Designing a minibinder for a coral Apple domain-containing protein

The target is an Apple domain-containing protein from stony corals (Scleractinia): MVLTCRFPVLLTLCQMFSGLIAQHCSRQVSVYEMMLQRHIFKILIVETSNTLECLTACNDEKRCQSFNFVVSKNICEMNNRTKEARPEDFVLDSDRYYYGRVRNRVPLGSIPELPAESCKEIKASEGEQAVSGNYWFKSNLPKYAVLVHCDMKTEGKA

The starting binder has 63 residues: SEEEERQEIIDKLEDVLIYLDLAISFGRMQLKKKGESEEIRAAIAKLQKAFKIVDEIIDILEQ

Here is the predicted structure of the unmutated complex.
Amino acid sequence: MVLTCRFPVLLTLCQMFSGLIAQHCSRQVSVYEMMLQRHIFKILIVETSNTLECLTACNDEKRCQSFNFVVSKNICEMNNRTKEARPEDFVLDSDRYYYGRVRNRVPLGSIPELPAESCKEIKASEGEQAVSGNYWFKSNLPKYAVLVHCDMKTEGKA
Amino acid sequence: SEEEERQEIIDKLEDVLIYLDLAISFGRMQLKKKGESEEIRAAIAKLQKAFKIVDEIIDILEQ
Repeated sequence: MVLTCRFPVLLTLCQMFSGLIAQHCSRQVSVYEMMLQRHIFKILIVETSNTLECLTACNDEKRCQSFNFVVSKNICEMNNRTKEARPEDFVLDSDRYYYGRVRNRVPLGSIPELPAESCKEIKASEGEQAVSGNYWFKSNLPKYAVLVHCDMKTEGKA
Repeated sequence: SEEEERQEIIDKLEDVLIYLDLAISFGRMQLKKKGESEEIRAAIAKLQKAFKIVDEIIDILEQ
């Protein structure tokens, strides 16, 4: 849990828990009033404000990278991307909160059901510990993914 | 092994942190949707204290 405490950016999130958690804000993963739009692959209606059902469903779904929870409707919107992979789609929404998956998250592009769009996207999604190797990518043909080699030692490190 | 048992305890405590984090986020959204509530604000404050305590316990176990 880890490298998300780059204090200039994450200090605002730590201040939301101010006074109590500033020393270890790297372990917080949910963001209220935010959502990841345009990457929802599955929607589940949960019983009466039970976000644990959403967490459980996401943990049981290999493609789940994060979810948006719609508070007024008890809807779990499971995403196949994290906010790190697609920051341009991480937007304000007053009726939602966003949860980034922590436990047993399948790395982006590591299975054909979770194909990536670029090596740069994989690097953004997985961070500085991204490993060079073969990854599944979206193809122009529907339902198909292809293996592509990514050299993570040179992606954005230079 | 002793190292594996220690890590299992840490993993369970990290799950507790996830649950506390989600409860805090839900409580903040309730304040926004249903208006001011001292009861919900007090509950959030207690959850934040619990989060800090568990976070500190994990730090001790990782030393």

The site on the target has a nonpolar and aromatic patch formed by L52 and L55 on a helix, F69, Y97 and Y99 on strands, and nearby V71. Loops add a largely polar stretch from R27 to E33, along with R6 and R103. The binder lays its first helix across the patch, while its second helix meets target R27.

All structures and effects here are computed predictions, and real binding may differ. Each mutant is made from and compared with the template, the best design so far, which at first is the starting binder. Replacements always refer to the binder.

1. What does D15->N do in the first helix? It is predicted to leave binding about the same. The aspartate forms a salt bridge with target R103, and the neutral asparagine makes a hydrogen bond to the same residue. A polar contact seems to serve about as well as a charged one here, and the template keeps D15.

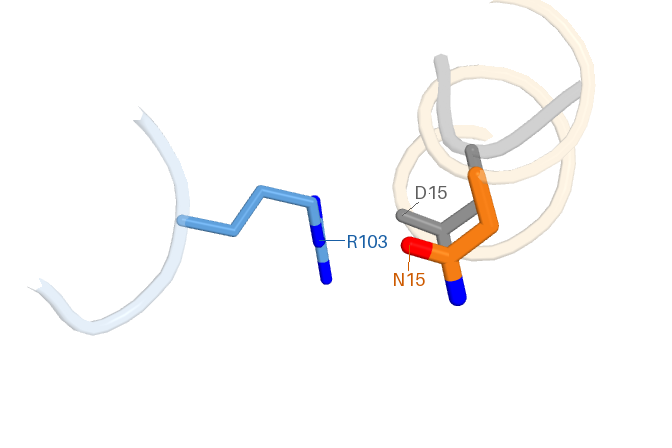
D15->N beside target R103, with the old side chain gray, the new one orange and target residues blue, as in all the close-ups. These views use one predicted model apiece and draw its polar contacts as dashes; the text goes by what most predictions agree on, which may be fewer bonds.

2. How does D21->E/F26->Y fare in the same helix? The pair is predicted to weaken binding and is set aside. In the template, binder D21 hydrogen-bonds to the backbone of target V29 and S30 and to the S30 side chain, while binder F26 rests against target S49, F69 and Y97. The mutant cannot be placed reliably, so its contacts are unknown. Glutamate may be too long for that close fit to the loop, but either replacement could be responsible.

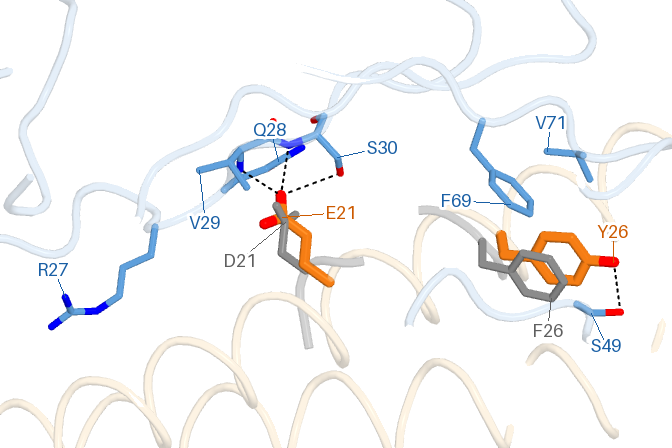
D21->E/F26->Y with target residues including V29, S30, S49 and F69.

3. What follows from F51->K in the second helix? Predicted binding hardly changes. The phenylalanine lies against target R27, whereas the lysine only grazes target Q28. The aromatic contact appears dispensable, perhaps because several other binder residues also hold that arginine.

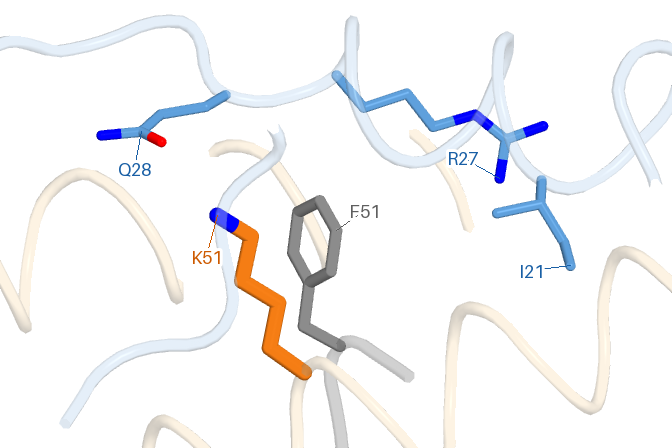
F51->K near target I21, R27 and Q28.

4. What about R28->F/E56->H, one replacement in each helix? Together they are predicted to make little difference to binding. Phenylalanine at binder position 28 leans on target Y32 as the arginine does, and both have flat groups suited to an aromatic neighbor. Neither residue at position 56 keeps a lasting contact with the target. The template stays as it is.

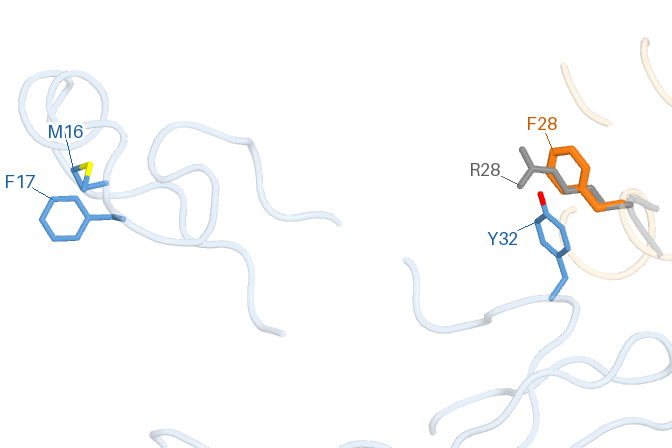
R28->F with target M16, F17 and Y32.

5. Does K49->R in the second helix alter binding? The prediction is essentially unchanged. The replacement preserves a positive charge, and neither side chain touches the target consistently, so there is probably little to gain or lose.

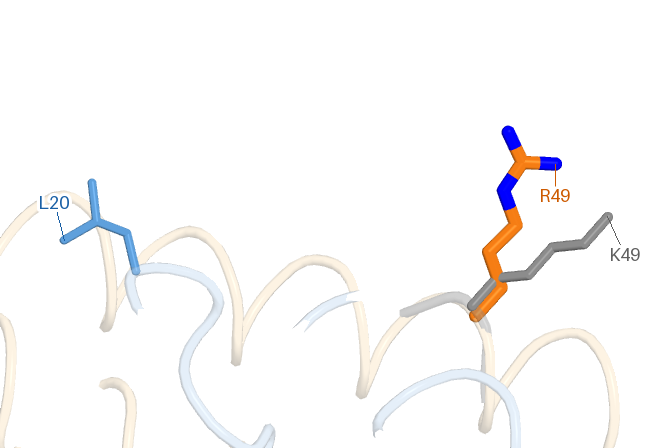
K49->R with target L20.

6. What happens with F26->L in the first helix? Binding is predicted to hold steady. The phenylalanine ring reaches target S49, F69 and Y97, while the smaller leucine settles against target V71. This suggests that the position can do without an aromatic ring, though leucine brings no advantage and is not adopted.

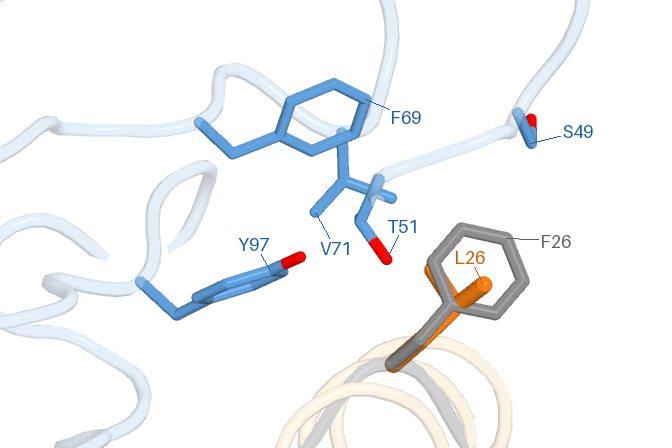
F26->L among target S49, T51, F69, V71 and Y97.

7. How does K33->V/K49->M compare with the template? The two come out about level in predicted binding. In the first helix, valine gains a nonpolar contact with target V71 where the lysine has no regular partner. In the second, position 49 remains without one. The added contact brings no evident benefit in this pair.

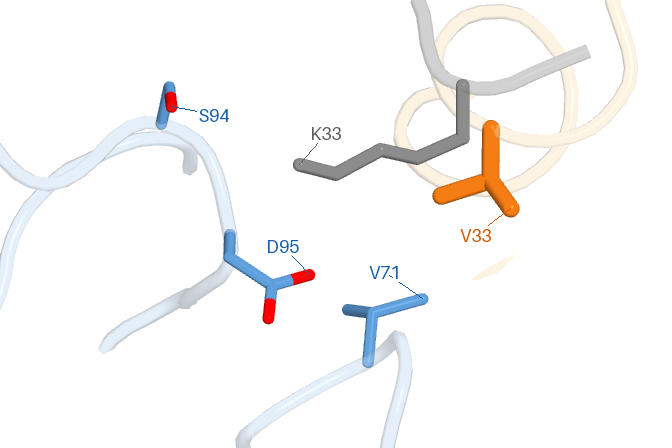
K33->V near target V71, S94 and D95.

8. What is the effect of Q48->R in the second helix? No real change in binding is predicted. Neither glutamine nor arginine engages the target steadily here. Elsewhere, binder M29 loses its contact with target E33, apparently at little cost.

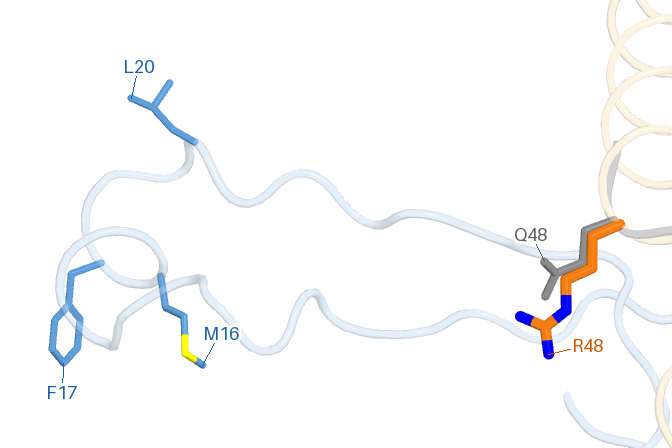
Q48->R with target M16, F17 and L20.

9. What does D15->R/F26->S do in the first helix? This mutant is predicted to bind about as well as the template. Binder R15 puts a positive charge next to target R103 in place of a salt bridge, although the two side chains still touch. Binder S26 trades the ring's packing for a hydrogen bond to target Y97. Both changes might look costly, and the contacts do not fully explain why they are tolerated.

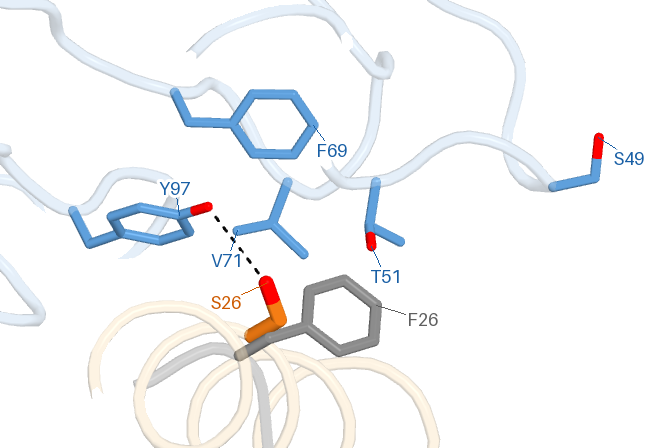
F26->S among target S49, T51, F69, V71 and Y97.

10. And D55->A in the second helix? Predicted binding stays where it is. The aspartate holds target R27 through a salt bridge, a hydrogen bond and packing, whereas alanine only brushes it. Binder D59 and E62 also pair with that arginine and may make up for the loss.

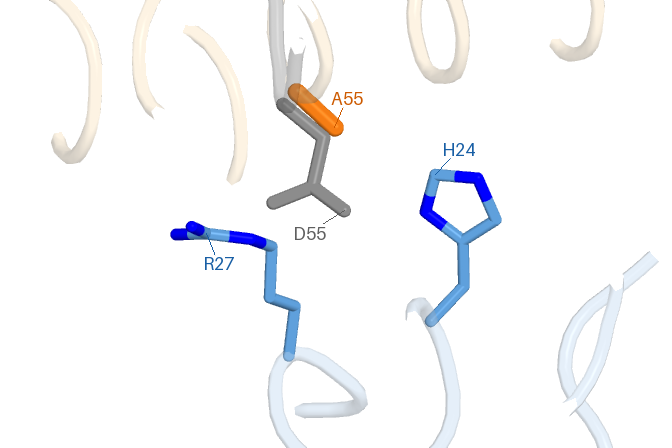
D55->A beside target H24 and R27.

11. What comes of I18->A/D21->N in the first helix? These replacements are predicted to weaken binding, and neither is kept. Binder I18 normally nestles against target L55, Y99 and V102, a space that alanine would fill poorly. Asparagine matches binder D21 in size but swaps an oxygen that accepts hydrogen bonds for a donor group, which may suit the backbone of target V29 and S30 less well. The mutant's position on the target is uncertain, and the two effects cannot be separated.

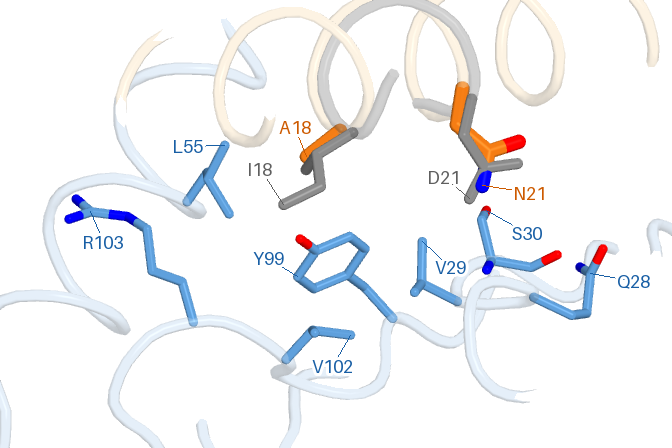
I18->A/D21->N with target residues including V29, S30, L55, Y99 and V102.

12. How does E62->A, near the end of the second helix, turn out? It is predicted to have little effect on binding. The glutamate's salt bridge to target R27 disappears, and alanine offers nothing in its place. As with D55->A, the acidic cluster around this arginine seems able to spare a member.

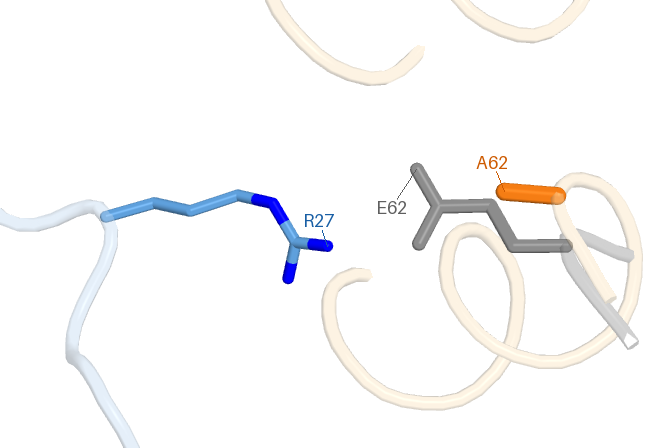
E62->A with target R27.

13. What changes with K32->S in the first helix? Binding is expected to remain much the same. Lysine forms a salt bridge with target E33, and serine hydrogen-bonds to that glutamate instead. As with D15->N, a neutral polar partner appears sufficient. The template is still the starting binder.

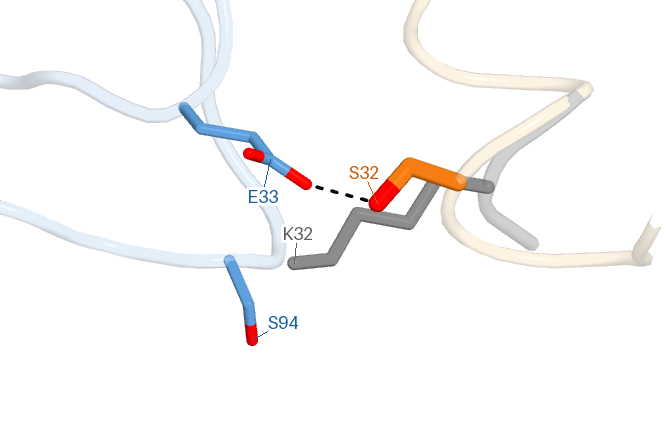
K32->S near target E33 and S94.

14. What does L22->E do in the middle of the first helix? It is predicted to strengthen binding, and this mutant becomes the template. Leucine sits against target L55 and Y99, but glutamate lies against target N50 and L52, and the binder shifts. Binder S25 gains a hydrogen bond to target Y99 and binder M29 reaches target F69 and Y97, while binder I18 and Y19 lose some nonpolar contacts. Since the glutamate forms no salt bridge, the benefit may come from the new seating of the helix.

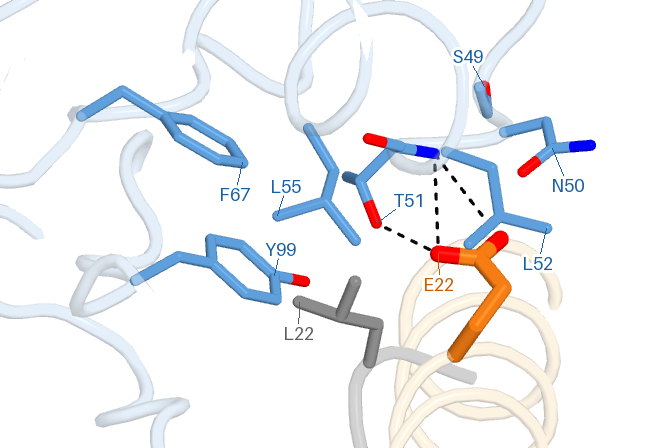
L22->E among target residues including N50, L52, L55 and Y99.

15. How does R28->F behave on this template? It is predicted to weaken binding sharply, so R28 stays. In the shifted arrangement, binder R28 lies against target Y32 and Y97 and hydrogen-bonds to Y97. A phenylalanine side chain cannot make that bond, and no dependable placement emerges for the mutant. The same replacement is tolerated in mutant 4, which suggests that the shifted binder relies on the arginine in a way the starting binder does not.

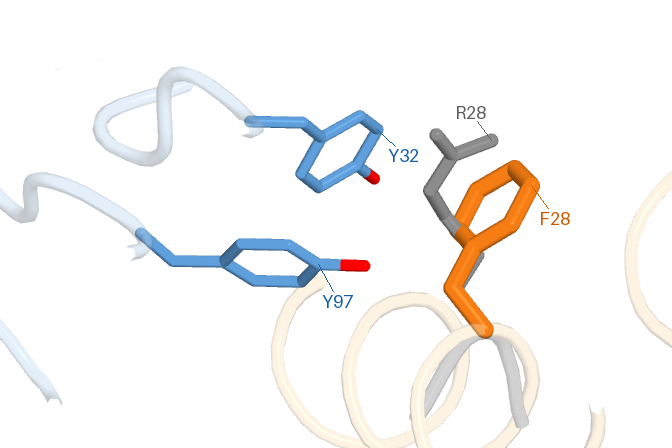
R28->F, overlaid on the template's pose, with target Y32 and Y97.

16. What about the combination E22->L/R28->F? Relative to the template, it is predicted to weaken binding and is not carried forward. Leucine returns to target L55 and Y99, binder F28 touches target Y32, and binder D21 and S25 regain hydrogen bonds to target V29 and S30, respectively. The template's hydrogen bonds to target Y97, Y99 and S49 are lost. This sequence is simply the starting binder with R28->F, so it probably gives up the advantage of the shifted arrangement.

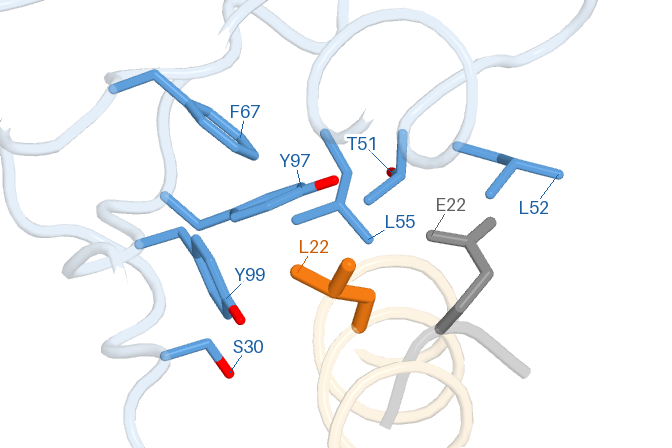
E22->L with target residues including S30, L55, Y97 and Y99.

17. And the combination E22->L/K52->D? This pair is predicted to strengthen binding and gives the new template. The binder shifts again, with its L22 back on target L55 and Y99 and its D21 bonded to the backbone of target V29. In the second helix, K52 has no steady partner, but D52 reaches target R6, where a negative charge should be more welcome than a positive one. The mutant differs from the starting binder only by K52->D, so the aspartate is the likely source of the gain.

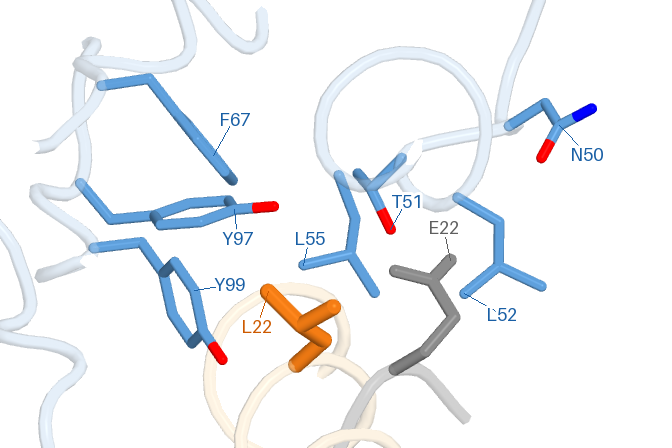
E22->L with target residues including N50, L52, L55 and Y99.

18. What results from M29->I in the first helix? The replacement is predicted to strengthen binding and joins the template. Both side chains touch target Y32, V71, D95 and R96, but isoleucine exchanges target E33 for Y97. Nearby, binder L22 also gains target Y97, and binder F26 gains target F69 and V71. The shorter, branched and less flexible side chain may let the helix sit more snugly on the aromatic patch.

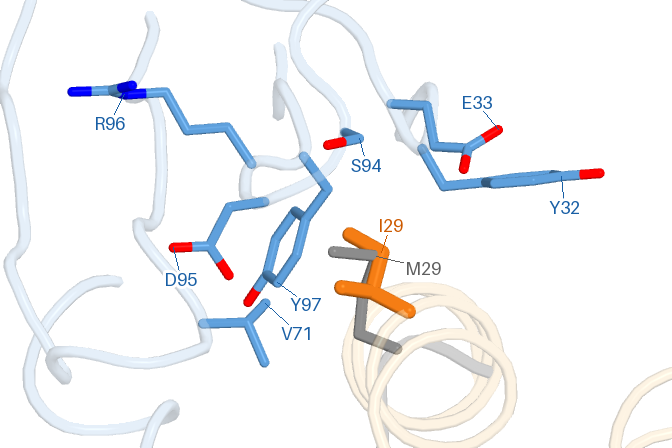
M29->I among target residues including Y32, E33, V71, D95, R96 and Y97.

19. What does I53->V do in the second helix? It is predicted to leave binding essentially unchanged, and the template keeps I53. Neither side chain has a persistent contact with the target, which probably explains why trimming a methyl group matters so little.

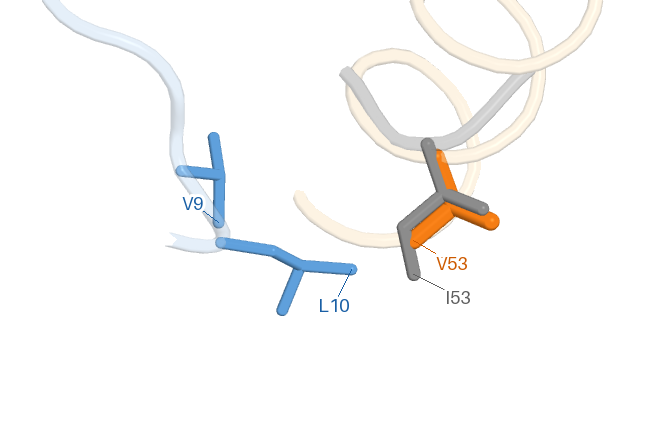
I53->V near target V9 and L10.

The best design is mutant 18, which carries M29->I/K52->D and is predicted to bind far more strongly than the starting binder: SEEEERQEIIDKLEDVLIYLDLAISFGRIQLKKKGESEEIRAAIAKLQKAFDIVDEIIDILEQ

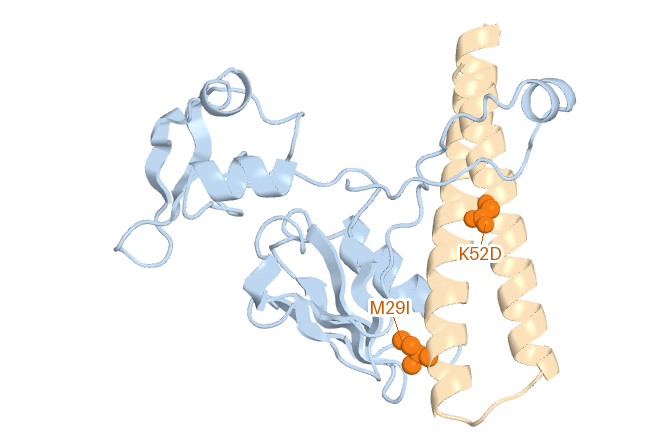
The whole final complex, with the target pale blue, the binder pale orange and the side chains from M29->I/K52->D as orange spheres.

For this target, the predictions favor a first helix that presents a nonpolar face to the patch. In the final interface, which is modelled with confidence, binder I18, Y19 and L22 gather around target L55, while binder F26 and I29 cover target F69, V71 and Y97. Isoleucine is preferred to methionine at position 29, whereas position 26 accepts smaller residues. Position 22 can take leucine or glutamate, but each seats the helix differently, and with glutamate the predictions strongly favor keeping binder R28.

They also favor acidic side chains facing the target's loops. Binder D21 meets the backbone of target V29 and S30, binder D52 forms a salt bridge with target R6, and binder D55, D59 and E62 surround target R27. In the final design, binder E56 also hydrogen-bonds to the backbone of target V9 and L10. Individual salt bridges to target R27, E33 and R103 look expendable in the starting binder, and the replacements tried at binder positions 48, 49, 51 and 53 bring no predicted gain.

The predictions argue against lysine at binder position 52 and against pairing E22 with F28. They also advise caution with binder D21 and the bulky I18: both mutants that alter D21 are predicted to weaken binding, although each carries a second replacement, and I18 is changed only alongside D21.